The target is a bacterial RNA-binding protein, or possibly one domain of it: MCQIRIKGHLGHRWTDWFESLTIILEEDGNTLLTGLVVDQAALYGILKKVRDLGMPLLSVNFVEAGPQDTSRE

The starting minibinder is: SDEEEDDIRWFAEVLRVVVKQALKELRRRRENGEGEEVLKEILQQFLTFKNIFVNEFGDEELFEEIVKAILAA

The two are predicted to dock like this:
């Protein structure tokens, strides 16, 4: 489970850029990227894509994928 | 390389956001008597990012220097 918050609004049509993360436009002018991230390498890949957007990073929260993890374990 | 240096600078920015948020949460939640629980959460987040850094850059000493620099600011 991953929650990444950035400053500014990003269009929902960019969901496939973030490998199935959900894009939520918050009323305060921020964008929340949320969803399942299978491992730490995938999390880093997402953060590099955030860098490429050029939008300020506000917060990162990563919860270990537990019984819901469908990747190799 | 120039790409690796850019990746490290971005990772340092991510760490700065994570540490700053962690310190805010620690202070707030210790006031509510949740200090032990929030410390566990902070440690888990810290280990996640340490593992990513070491896997990507192979330099645990540099990770520690970055964290020290963030805390000194």
């Amino acid at each position: 489970m991953c929650q990444i918050r950035i400053k500014g609004h990003l269009g929902h049509r960019w969901t496939d850029w973030f490998e199935s993360l959900t894009i939520i436009l918050e009323e305060d002018g921020n964008t929340l990227l949320t969803g399942l991230v299978v491992d730490q390498a995938a999390l880093y890949g997402i953060l590099k894509k955030v860098r490429d957007l050029g939008m300020p990073l506000l917060s990162v929260n990563f919860v270990e994928a537990g019984p819901q993890d469908t990747s190799r374990e | 390389s120039d790409e690796e240096e850019d990746d490290i600078r971005w990772f340092a920015e991510v760490l700065r956001v994570v540490v700053k948020q962690a310190l805010k949460e620690l202070r707030r939640r210790r006031e509510n008597g949740e200090g032990e629980e929030v410390l566990k959460e902070i440690l888990q987040q810290f280990l996640t990012f340490k593992n990513i850094f070491v896997n990507e850059f192979g330099d645990e000493e540099l990770f520690e220097e970055i964290v020290k620099a963030i805390l000194a600011a």

All structures and binding effects here are computed rather than measured, and may be mistaken.

How do the binder substitutions D7K, F49N and I52L alter the interaction with the target? It is predicted to be greatly diminished. In the parent sequence, D7 forms a salt bridge with target R51, F49 grazes target L47 and V60, and I52 rests against target Q40 and Y44. The variant cannot be placed reliably. Reversing a charge beside arginine and making a hydrophobic position polar are both plausible causes.

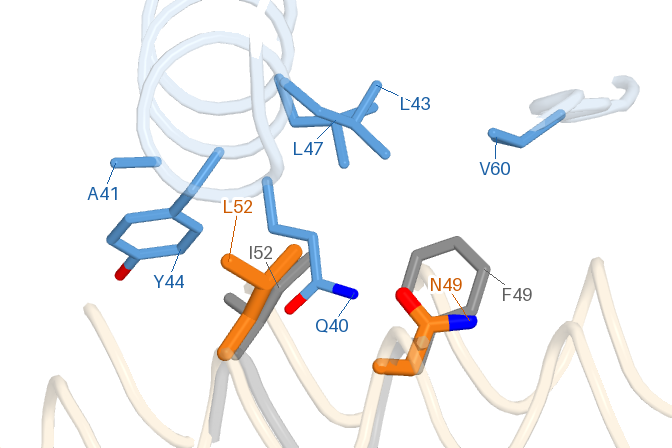
I52L and F49N overlaid on the parent's pose, with old side chains gray, new ones orange, and target Q40, A41, L43, Y44, L47 and V60 blue. Only one of the repeated predictions is pictured each time, with dashes for its possible hydrogen bonds; some don't hold up in repeat predictions, and the text doesn't count them.

Do V14A, T48E and F49M give the target a stronger partner? No, a far weaker one is predicted, with no dependable binding pose. Binder V14 normally meets target L57, and T48 meets target Q40 and F62. Alanine may leave a gap, while glutamate may put a charge against an aromatic ring.

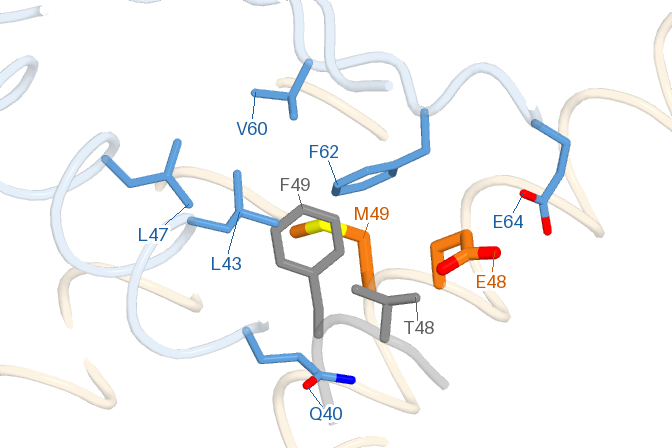
T48E and F49M with target Q40, L43, L47, V60, F62 and E64.

What affinity change is expected for the W10Y, Q21N variant? None to speak of, so the parent sequence stays. Tyrosine keeps tryptophan's hydrogen bond to the target L47 backbone and its packing with L47 and R51, but loses target V50 and L57. Binder N21 just reaches target S59. Another aromatic hydrogen-bond donor seems tolerable at position 10.

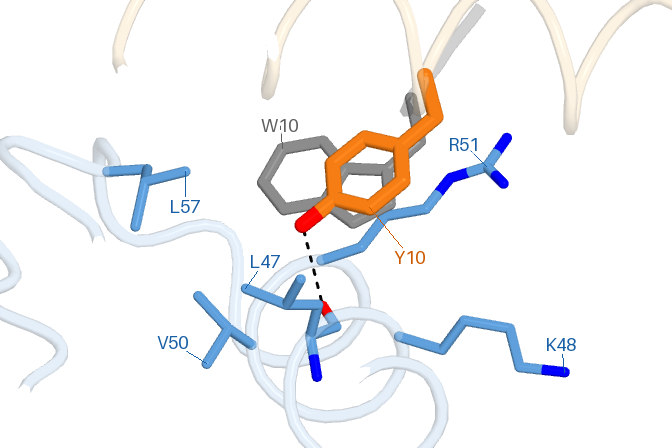
W10Y with target L47, K48, V50, R51 and L57.

Would W10Q, Q21Y and Q44R make the binder better? Probably not; it looks far worse, and no convincing complex emerges. Binder Q21 and Q44 have little contact to lose, which makes position 10 the likeliest suspect. Glutamine can donate a hydrogen bond but has no ring to spread over target L47 and R51.

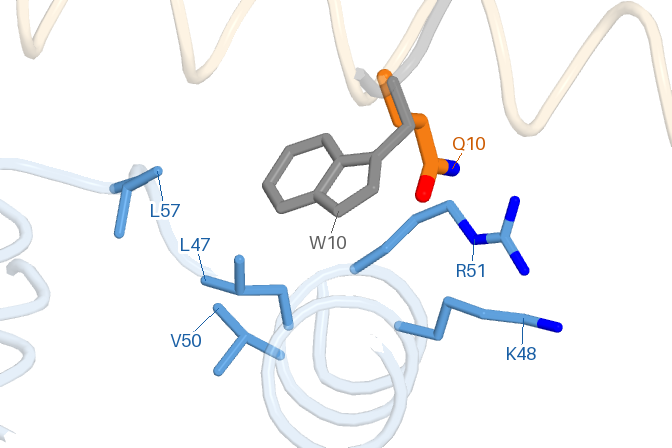
W10Q overlaid on the parent's pose, with target L47, K48, V50, R51 and L57.

What do Q21L, F49I and N51M do to the interaction? They are predicted to diminish it. The new side chains settle against target S59, F62 and Q40, respectively, and binder D7 and I52 add contacts. However, binder Q45 loses its hydrogen bond to the target F62 backbone, and T48 leaves target Q40. Those losses may outweigh the added packing.

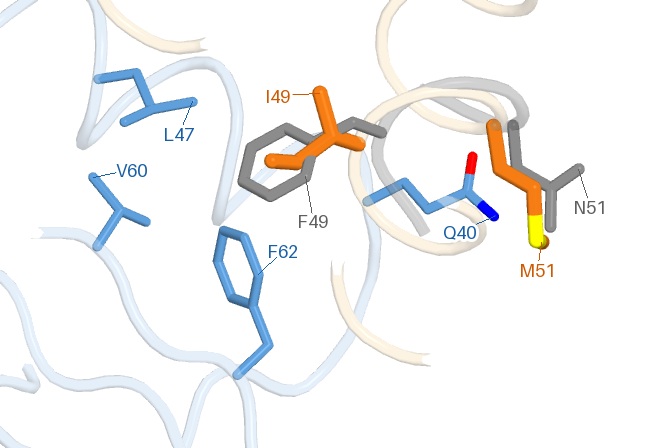
F49I and N51M with target Q40, L47, V60 and F62.

Does the target get a stronger partner from D7E, N55T and A73Q? Yes, by prediction, and this variant becomes the parent sequence. Binder position 7 trades its salt bridge with target R51 for one with K48, plus a hydrogen bond to target Y44. Binder positions 55 and 73 make no lasting contact, so the glutamate is the likeliest contributor, though it is not tested alone.

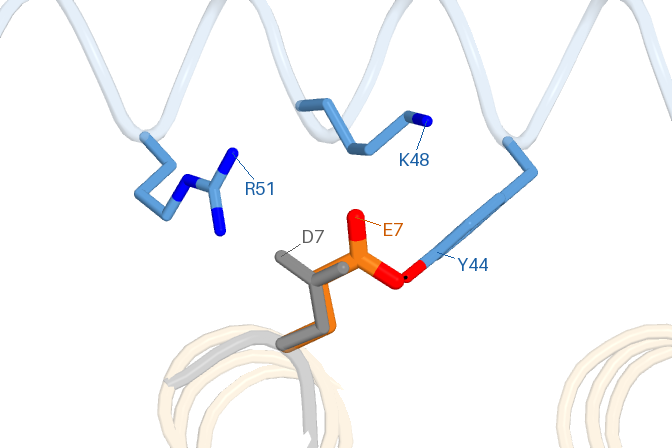
D7E with target Y44, K48 and R51.

What is the expected affinity change with E4R, Q44L and Q45L? An increase, and all three are carried forward. Binder L44 now lies against target F62, while L45 covers target V60 and F62, giving up glutamine's bond to the backbone. Binder V18 also reaches V60, and R4 has no stable partner. Binder W10 shifts toward target Y44 and K48, losing V50, L57 and its bond to L47. The V60 and F62 patch appears to reward hydrophobic cover.

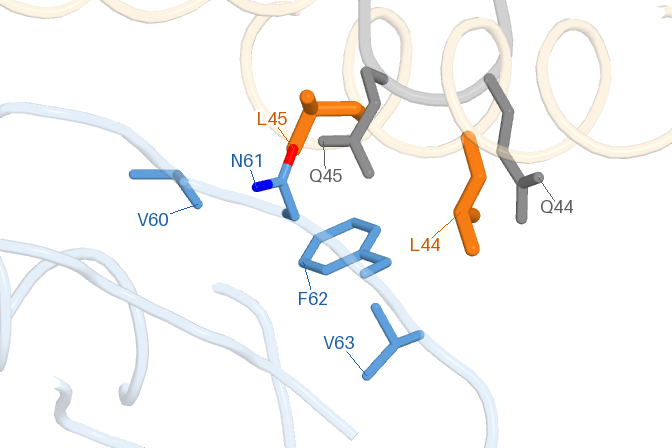
Q45L and Q44L with target V60, N61, F62 and V63.

Would F11V, N51Q and I52Q improve the binder? Probably not; it looks much worse and finds no trustworthy pose. In the parent sequence, F11 and I52 both contact target Y44, I52 also meets target L43 and Q40, and N51 touches Q40. Shrinking one hydrophobic side chain and making the other polar may strip the cover from that tyrosine.

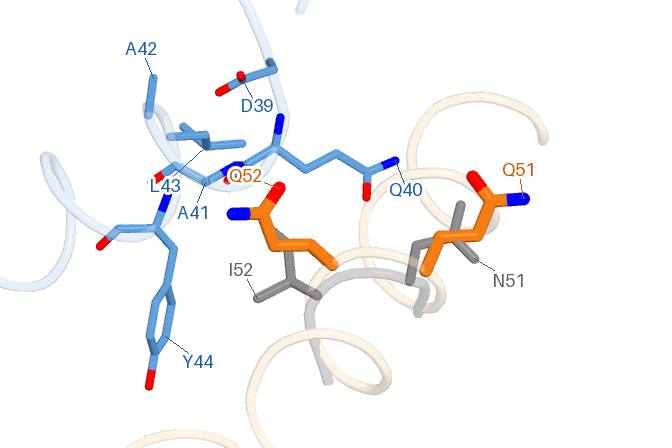
I52Q and N51Q overlaid on the parent's pose, with target D39, Q40, A41, A42, L43 and Y44.

How is the interaction altered by V17I, T48I and E56L? It is sharply diminished in the prediction. Binder I17 still meets target L57 and L58, and L56 still meets target Y44. Binder I48 keeps target F62 but loses Q40. So small a change in contacts does not explain so large a drop.

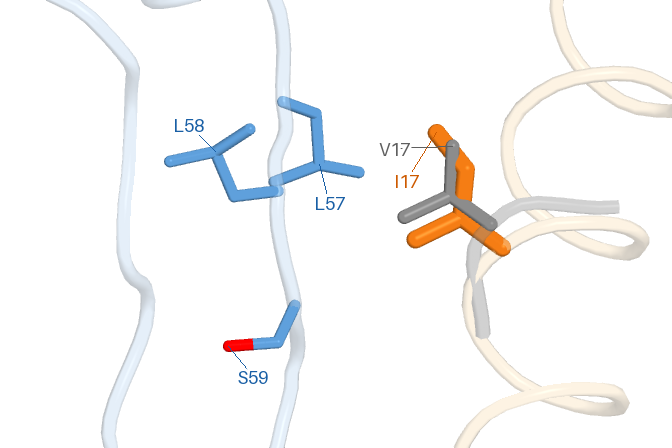
V17I with target L57, L58 and S59.

Is the V14W, T48V, N51Q variant a stronger partner than the parent sequence? No, it is modelled as far weaker. Binder W14 extends beyond target L57 to Y44, L47, K48 and R51, while binder W10 loses Y44, L47 and K48. The new ring seems to displace the existing one. Binder V48 also loses target Q40, although Q51 still touches it.

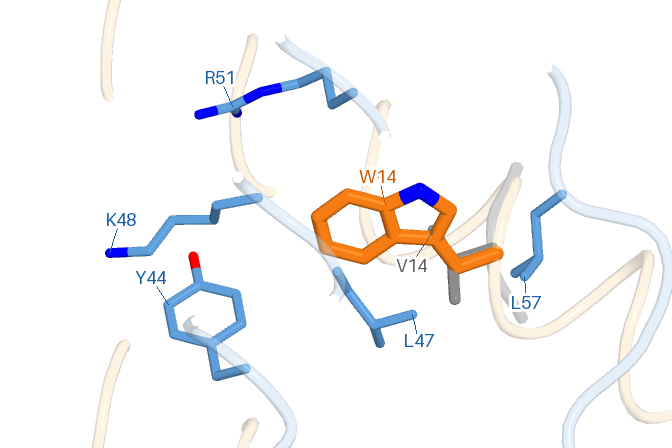
V14W with target Y44, L47, K48, R51 and L57.

What change in affinity should we expect from F11M and Q21N? A predicted increase, making this the parent sequence. Binder M11 keeps target Y44 and adds L47, while N21 keeps target S59 and adds a hydrogen bond to N61. Binder W10 leaves target Y44 and K48 to regain V50 and its bond to the L47 backbone, and binder V14 also reaches L47. Flexible methionine may fit this helix surface better. Q21N brought no net gain alongside W10Y, so any benefit from it may depend on context.

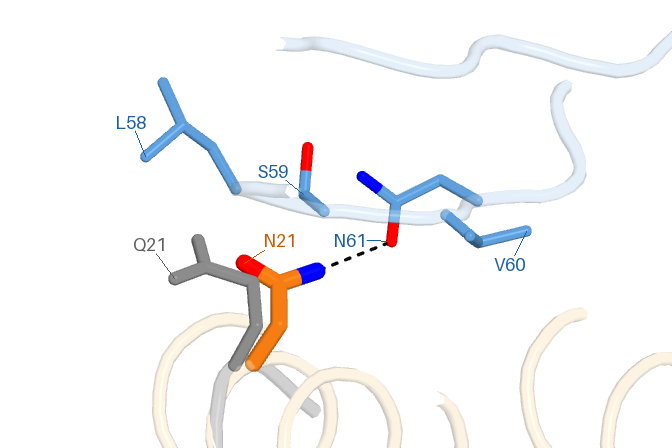
Q21N with target L58, S59, V60 and N61.

Would the binder be better with E7D, L23R and K40R? Probably, yes, and all three are kept. Binder D7 retains the hydrogen bond to target Y44 and forms salt bridges with target K48 and R51. Binder R40 pairs with target E64, while R23 makes no persistent contact. Hydrogen bonds involving backbone atoms also link binder D6 to target R51 and binder E41 to target E64. Both directions of the swap at position 7 appear in improved variants, so its charge may matter more than its length.

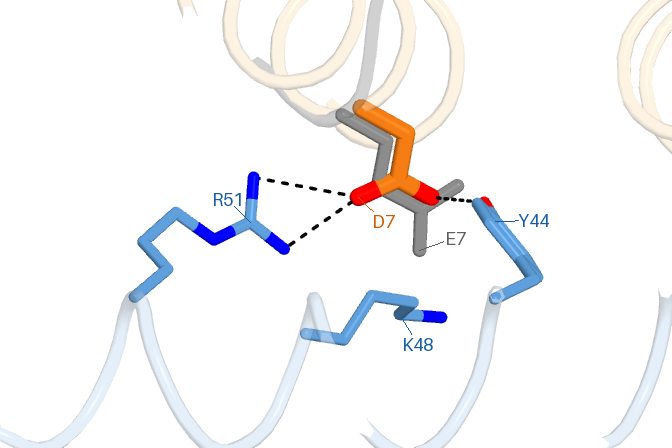
E7D with target Y44, K48 and R51.

How do V14Y, N21K and E37D affect the interaction? It is computed to be greatly diminished. Binder Y14 gains a hydrogen bond to the target R51 backbone, but binder D6 loses its bond to R51, and D7 its links to target Y44 and K48. Binder K21 forfeits the bond to target N61, and D37 loses a faint touch on target E64. Bulk at position 14 again seems to unsettle its neighbours.

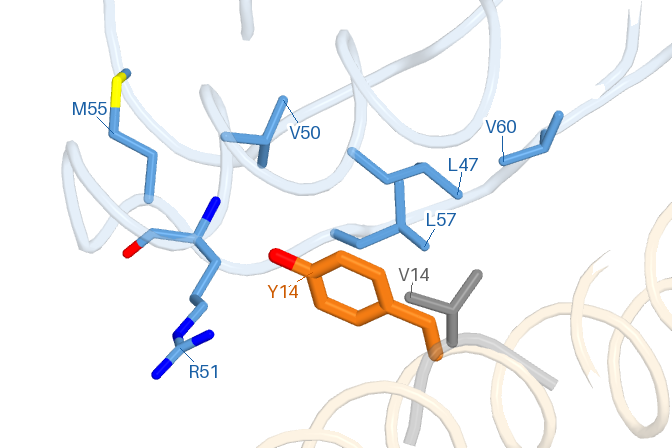
V14Y with target L47, V50, R51, M55, L57 and V60.

Would V18T, R40A and L45V offer the target a stronger partner? No, a weaker one is expected. Binder positions 18 and 45 both lose target V60, although binder F49 picks it up. The salt bridge to target E64 disappears, as do binder E41's bond to that backbone and its packing with target F62. Shorter or more polar side chains probably hold this strand less well.

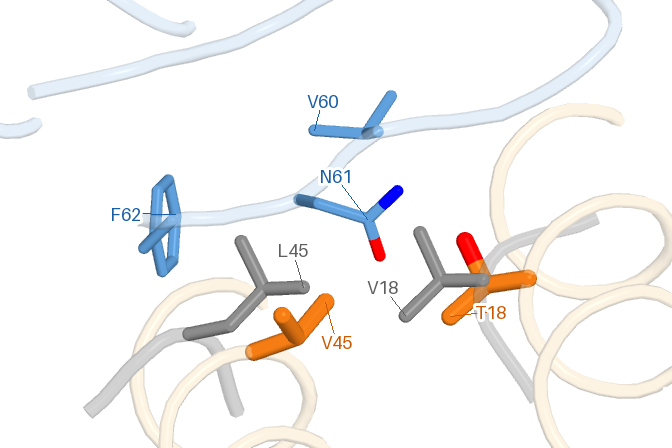
L45V and V18T with target V60, N61 and F62.

What is the expected effect of M11G and E25D on affinity? A large decrease, with no reliable bound structure. Binder E25 only brushes target N61, whereas M11 sits against target Y44 and L47. Glycine removes that side chain and tends to destabilize helices, making it the more likely cause.

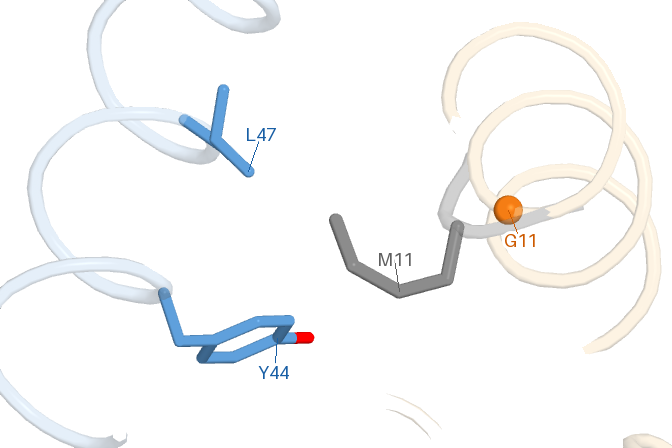
M11G with target Y44 and L47.

Would D6Q, V14T and E37S make a better binder? Probably not; it looks worse. Binder T14 only skims target L47 and L57, where valine fits closely. Binder Q6 and S37 lose touch with target R51 and E64, respectively, while binder D7 loses its links to target Y44 and K48, and W10 its bond to target L47. Threonine is about valine's size, so its polarity may be part of the cost.

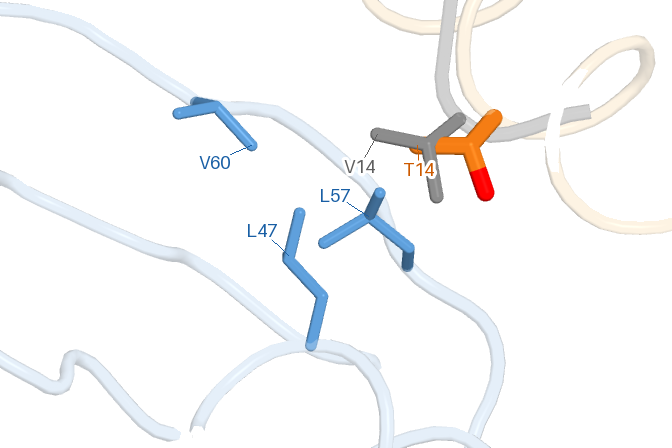
V14T with target L47, L57 and V60.

The best design overall carries E4R, F11M, Q21N, L23R, K40R, Q44L, Q45L, N55T and A73Q, and is predicted to bind far better than the start: SDEREDDIRWMAEVLRVVVKNARKELRRRRENGEGEEVLREILLLFLTFKNIFVTEFGDEELFEEIVKAILAQ

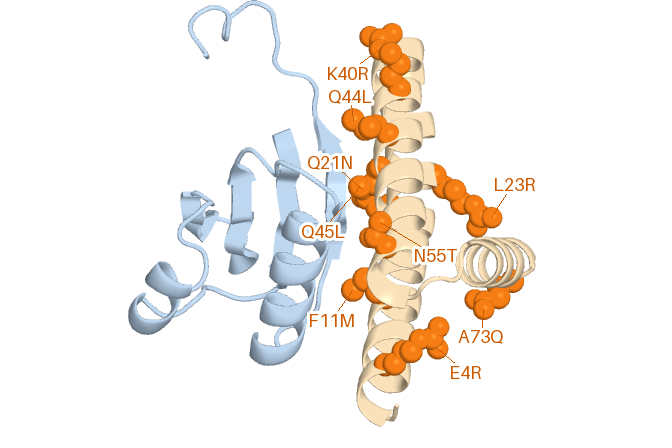
The final complex, with the target pale blue, the binder pale orange, and side chains that differ from the start as orange spheres.

So what does this target want from a binder? Because substitutions come in groups, each preference is an inference. Around target Y44, L47 and L57, the predictions favor an aromatic hydrogen-bond donor at binder position 10, a sizeable hydrophobic residue such as methionine at 11, and valine at 14, with F49 and I52 retained. Over target V60 and F62, they favor valine at binder position 18, leucines at 44 and 45, and threonine at 48, which also reaches target Q40. Polar partners complete the interface: an acid at binder position 7 for target Y44, K48 and R51, asparagine at 21 for target N61, and arginine at 40 for target E64.

The predictions disfavor variants with a positive charge at binder position 7, no ring at 10, a small residue at 11, or a replacement for T48, F49 or I52. Position 14 looks especially exacting, since variants with smaller, more polar or bulkier residues there all fare worse, even when the new side chain touches more of the target.